User: What chemical problem does this site on a Flavobacterium protease complex subunit PrcB family protein pose for a 63-residue minibinder?

Target: MKKIVLICSFLFLLMGCSSDESSEFNESAVQYSLIAQNDFSVSTTESFIESKLVIKDIKSWTTFLATINGQSQLTATFTETEIDFTKYQIIAVFDEIRHYGGYSVDITRIVENGNKIVIQVEHLKKGNIATVVTHPFHIIKMPRSNKKVIFKEIKT

Starting binder: DKEEREKIYKEYMTNLKISLMYNKSLIEEIEEDPDEEVIEEFSIFLKKFSIFLKNFSRFLKSN

Expert: The site mixes oily side chains with polar and charged groups across loops, strands and a helix. The binder's two helices must cover the oily parts while giving partners to any polar groups they take out of water. Every structure and outcome here is a computed prediction, not a measurement.

User: Binder E11 touches target V42 and hydrogen-bonds to target S43, including its backbone. What is the predicted effect of E11R on binding?

Expert: Decline. The design has no reliable placement, so its contacts are unknown. Arginine probably cannot take over glutamate's role of accepting hydrogen bonds. The starting binder remains the incumbent, the best design so far.

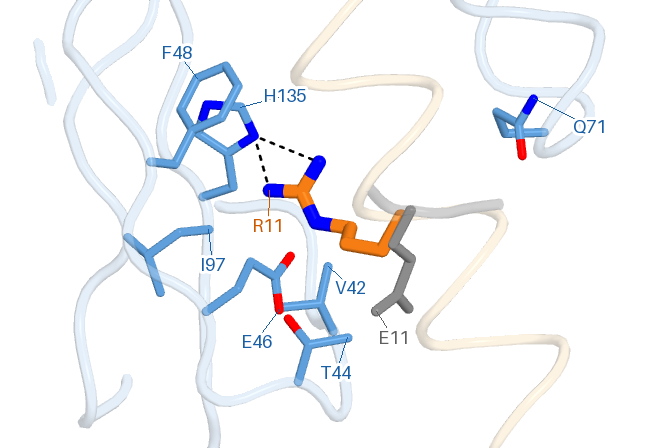
E11R near target V42, T44 and H135, with the old side chain gray, the new one orange and target residues blue. The close-ups each come from a single predicted structure, whose polar contacts are dashed; a bond that most other predictions lack is treated as absent in the text.

User: Binder Y22 lies against target S51 and K52, and binder D33 forms a salt bridge with target K148. What happens with Y22M+D33E?

Expert: Predicted binding decreases sharply, and the binder's position becomes uncertain. Losing the aromatic ring or lengthening the acid could be responsible, but the two cannot be separated.

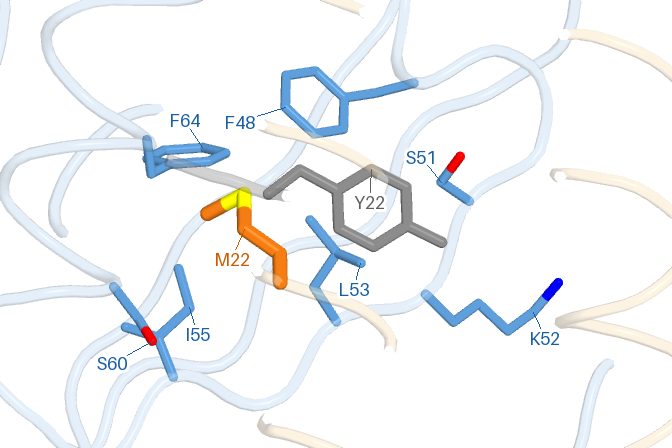
Y22M beside target S51, K52 and L53.

User: Binder M21 contacts target L53 and F64, while binder F45 meets target I49. Is M21Q+F45L expected to keep, gain or lose binding?

Expert: It is expected to lose binding. No dependable arrangement emerges. Both replacements reduce the nonpolar surface offered to oily target residues, so either might contribute.

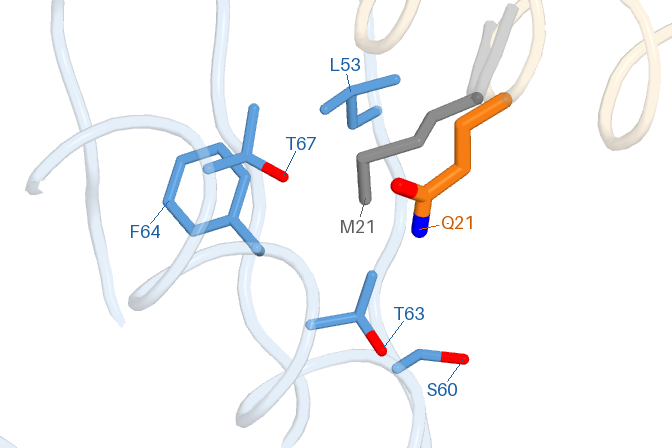
M21Q laid onto the earlier design's pose, near target L53, T63 and F64.

User: Binder F49 also touches target I49. Replacing it along with the tyrosine beside target S51 and K52 gives Y22I+F49H: gain, loss or wash?

Expert: A predicted loss, without a trustworthy placement. Isoleucine lacks tyrosine's broad face, and histidine is more polar than phenylalanine; either could loosen the fit.

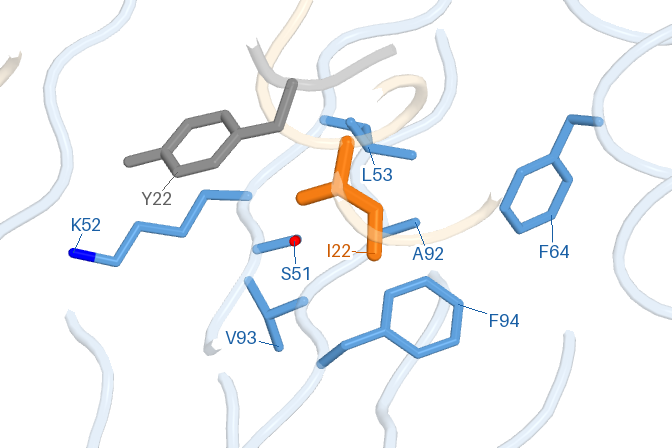
Y22I overlaid on the earlier design's pose, near target S51, K52 and L53.

User: Binder D1 has no lasting target contact, and binder N15 rests on target F48. Would D1S+N15Q bind better or worse than the incumbent?

Expert: Better, by prediction, and both replacements carry forward. Binder Q15 still meets target F48, while S1 stays unengaged. The longer amide may fit more comfortably, though the contacts show no clear cause.

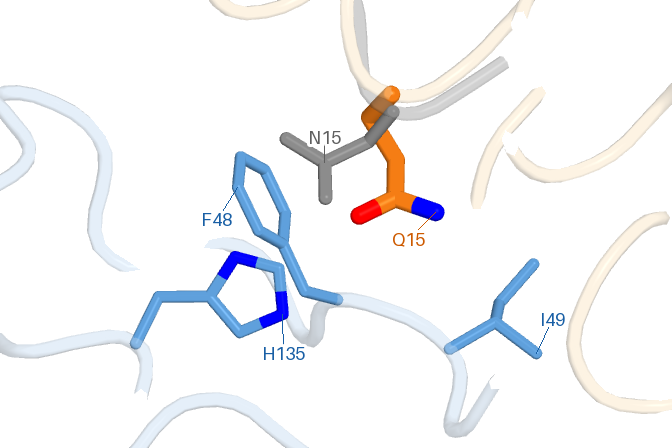
N15Q beside target F48, I49 and H135.

User: Binder S19 and S25 only graze target I49 and K52, respectively. What verdict describes the predicted effect of S19Q+S25Q?

Expert: Improvement, and this becomes the incumbent. Binder Q19 hydrogen-bonds to target S51 and the I49 backbone. Binder Q25 bonds to the backbone of target K52 and V54 and lies against L53 and V54. Target K148 switches its salt bridge from binder E29 to D35. Glutamine can both donate and accept hydrogen bonds, and probably reaches backbone groups that serine cannot. Neither replacement earns the credit alone.

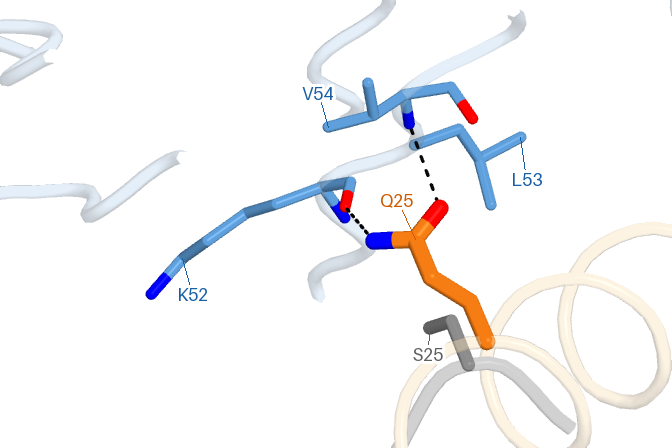
S25Q alongside target K52, L53 and V54.

User: Binder Q19 now bonds to target I49 and S51, and binder F52 touches target F48. What does Q19E+F52W do?

Expert: Modelled binding decreases greatly, leaving no convincing placement. Glutamate loses the amide's hydrogen-bond donor and adds charge, while tryptophan may crowd the target loop. Either could explain it.

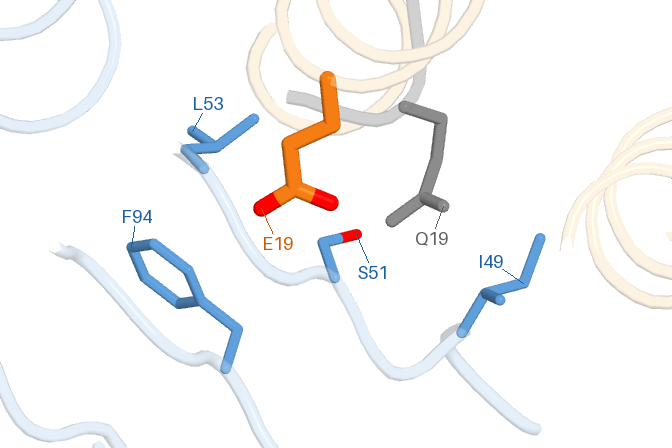
Q19E superimposed on the earlier design's pose, near target I49, S51 and F94.

User: Binder Q15 touches target F48 and now bonds to H135, while binder Q25 holds the target strand's backbone. Should Q15N+Q25N keep, gain or lose binding?

Expert: It is predicted to lose a great deal. Binder N15 retains target F48 but loses the H135 bond, and binder N25 merely brushes the strand, its backbone bonds gone. Asparagine has the same amide on a chain one carbon shorter, which suggests that reach matters at one or both positions.

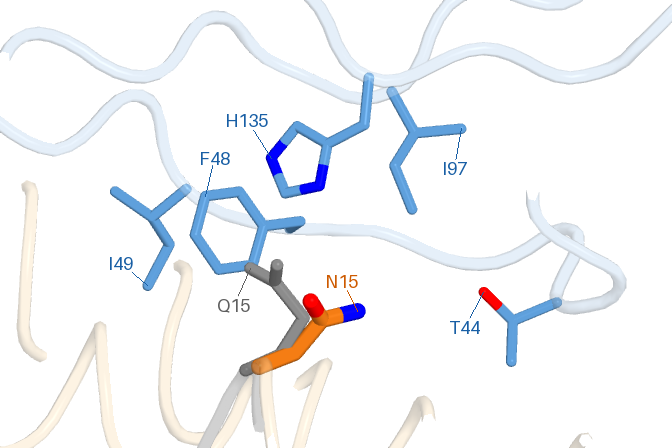
Q15N near target F48, I97 and H135.

User: Binder M21 sits against target L53 and F64, whereas binder E37 has no regular partner. M21L+E37D: gain, loss or wash?

Expert: A computed loss. Binder L21 keeps target F64 but loses L53, and binder Q19 no longer nestles against target I49. Branched leucine may fit less well than flexible methionine, although E37D cannot be excluded.

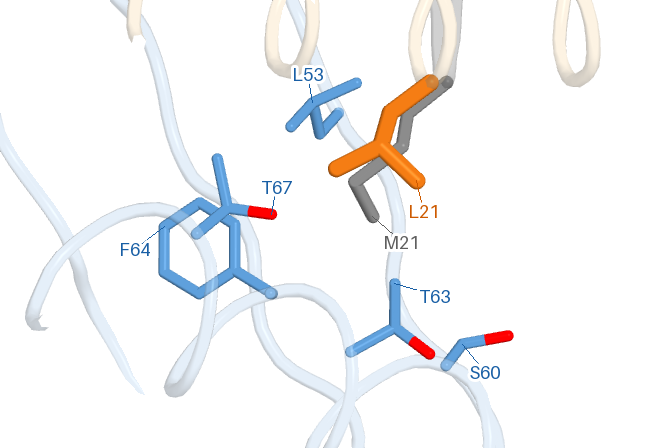
M21L among target L53, T63 and F64.

User: Binder E11 touches target V42 and now bonds to the backbone of target S43 and T44, plus the S43 side chain. Would E11K bind better or worse than the incumbent?

Expert: Much worse, by prediction. Binder K11 keeps only target V42, and a new contact between binder T14 and target Q71 does not compensate. As with arginine, the likely problem is a donor placed where the loop needs an acceptor.

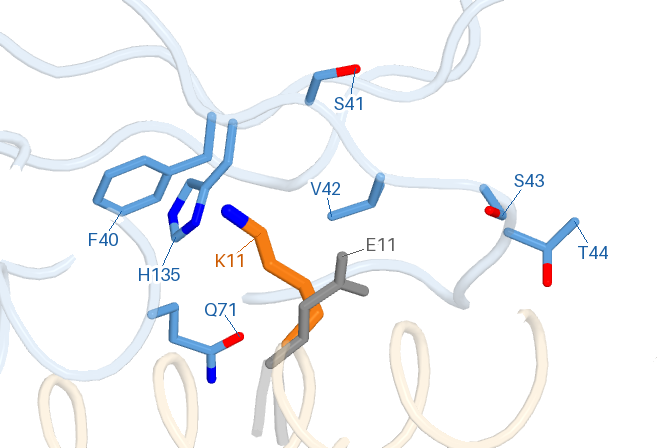
E11K beside target V42, S43 and T44.

User: E11L puts a hydrocarbon in place of that same loop-binding acid. What is the predicted consequence?

Expert: Decline, and a large one. Binder L11 touches target V42, T45, F48 and Q71 but makes no hydrogen bonds. Binder K10 also loses target Q71, and binder N55 its bond to target E46. Since a neutral replacement suffers too, the missing acceptor explains this position better than positive charge alone.

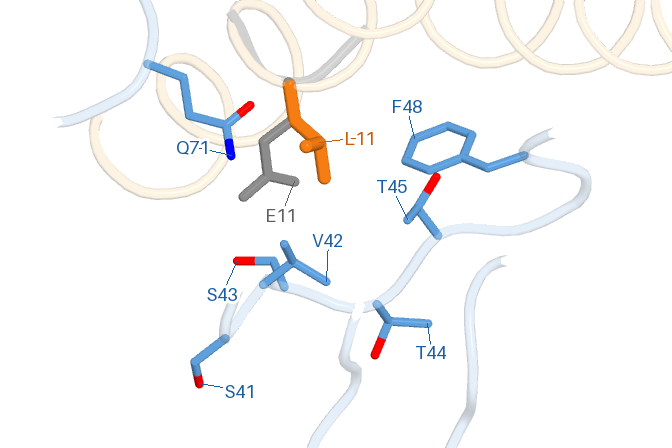
E11L near target V42, T45, F48 and Q71.

User: Binder K17 leans on target T67. What happens to binding with K17G?

Expert: Predicted binding increases, making this the incumbent. Binder G17 hardly meets target T67, but binder I18 gains contact with target I68. Glycine usually destabilizes a helix; here, removing a long side chain may let the binder settle closer to the target's helix.

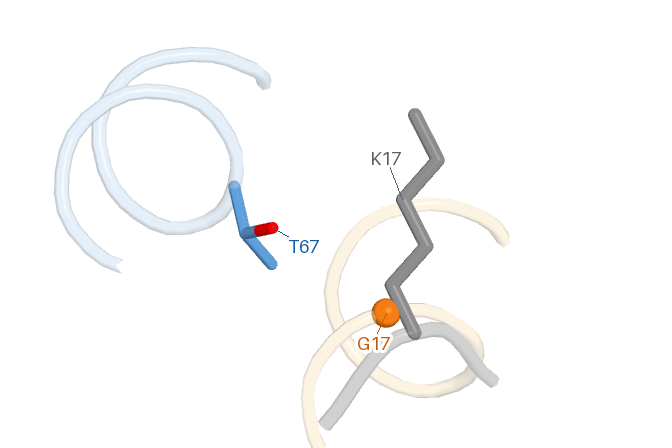
K17G next to target T67.

User: Binder N23 makes no consistent contact with the target. Is N23M expected to keep, gain or lose binding?

Expert: It is expected to gain, and it carries forward. M23 has no steady partner either. Elsewhere, binder Y12 gains a hydrogen bond to target E46, and binder I18 reaches target F48. Binder Q15 loses its bond to target H135, and binder F52 leaves target F48. The effect seems indirect, perhaps because methionine favors a helix more than asparagine does.

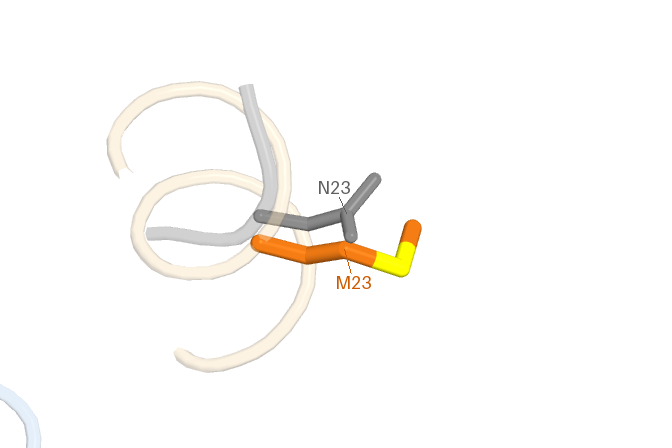
N23M, with no target residue close enough to be drawn.

User: Binder K10 touches target Q71, and binder Y12 bonds to and rests against target E46. K10R+Y12E: gain, loss or wash?

Expert: A predicted loss. Binder R10 only skims target G70, and binder E12 target T44. Binder I18, I44 and I51 also lose contacts with the target loop. An acid near target E46 may be repelled, but its effect is not isolated from the arginine's.

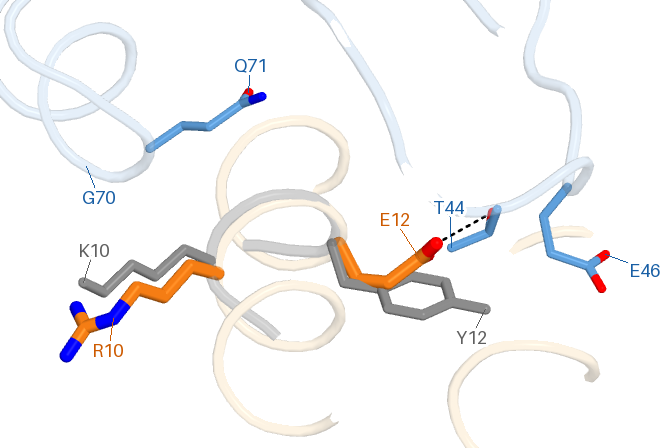
K10R+Y12E near target T44, E46, G70 and Q71.

User: Binder M21 now contacts target L53, T63 and F64. Would M21E bind better or worse than the incumbent?

Expert: Neither; predicted binding is about the same, so M21 stays. Binder E21 keeps only target L53, and binder Q25 loses its bond to target K52. New contacts from binder Y22 to target I49 and binder E29 to target K148 may compensate. Evidently this position need not be oily; an unbranched stem may matter more.

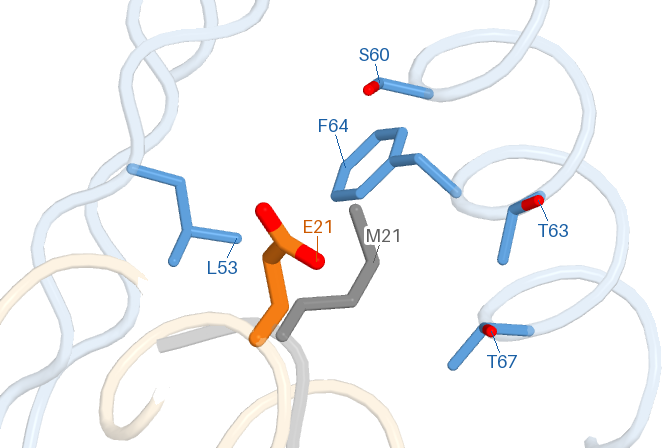
M21E among target L53, T63 and F64.

User: Binder K7 grazes target S43, and binder F52 now lies against target E46. What change is predicted for K7R+F52M?

Expert: None, or nearly so, and the incumbent stands. Binder R7 remains marginal, while binder M52 meets target E46 and F48. Binder Q19 regains bonds to target I49 and S51 that had lapsed in the incumbent, so added contacts do not guarantee a better design.

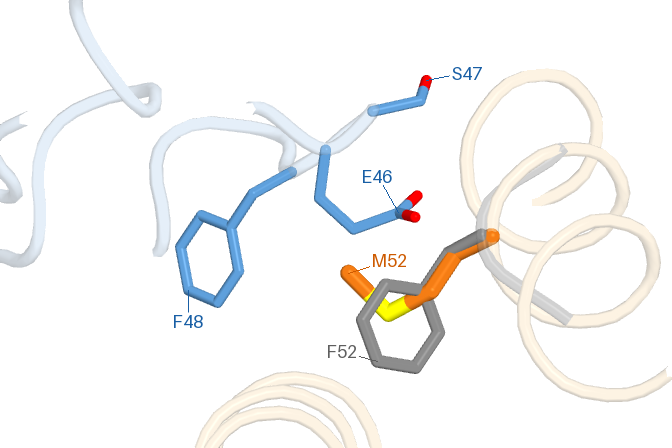
F52M beside target E46, S47 and F48.

User: Binder Q15 touches target F48 and I97. Binder K48 touches target I49 and makes a backbone hydrogen bond with target S47. What happens with Q15W+K48L?

Expert: Predicted binding decreases steeply. Binder W15 contacts target F40, F48, F94 and H135, while binder L48 keeps target I49 but loses the S47 bond. Binder I18 and Q19 lose target F48, and binder Y12 its bond to target E46. The bulky ring may displace its neighbors, though K48L could share the blame.

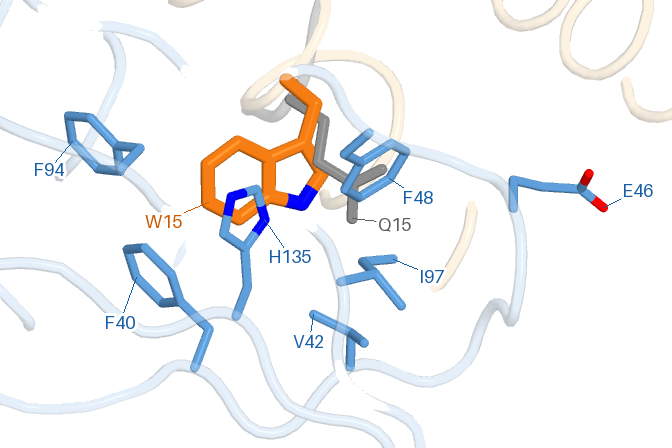
Q15W among target F40, F48, F94 and H135.

User: Which design is best overall?

Expert: The one carrying D1S+N15Q+K17G+S19Q+N23M+S25Q. It is predicted to bind far better than the start, with a confidently modelled interface.

Final binder: SKEEREKIYKEYMTQLGIQLMYMKQLIEEIEEDPDEEVIEEFSIFLKKFSIFLKNFSRFLKSN

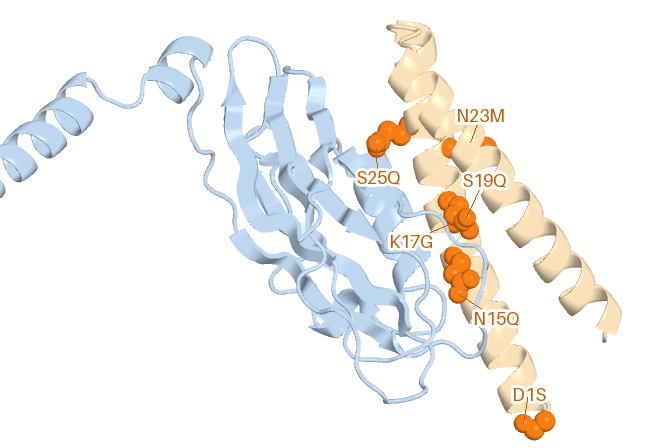
The whole final complex, with the target pale blue, the binder pale orange and side chains that differ from the start as orange spheres.

User: What does this target want from a binder?

Expert: The predictions favor polar side chains that reach the target's backbone from the first helix. The clearest case is binder E11, an acceptor for the loop around target S43. Glutamine is favored at binder 25, facing target K52 and V54, and at 15 and 19, near target F48, although that evidence comes from paired replacements.

Between these anchors, binder I18 covers target F48, I68 and F94, while binder M21 and Y22 cover target L53. Position 21 tolerates glutamate, whereas both designs lacking the Y22 ring fare worse. Glycine at 17 and methionine at 23 each help, probably indirectly. Around the edge, binder Y12 bonds to target E46, binder I44 and F45 shield target I49, and binder D33 and E41 pair with target K148 and K52.

The predictions argue against basic side chains or leucine at binder 11. Less certainly, because the replacements come in pairs, they disfavor shorter amides at 15 and 25, tryptophan at 15 or 52, acids at 12 or 19, and leucine at 21.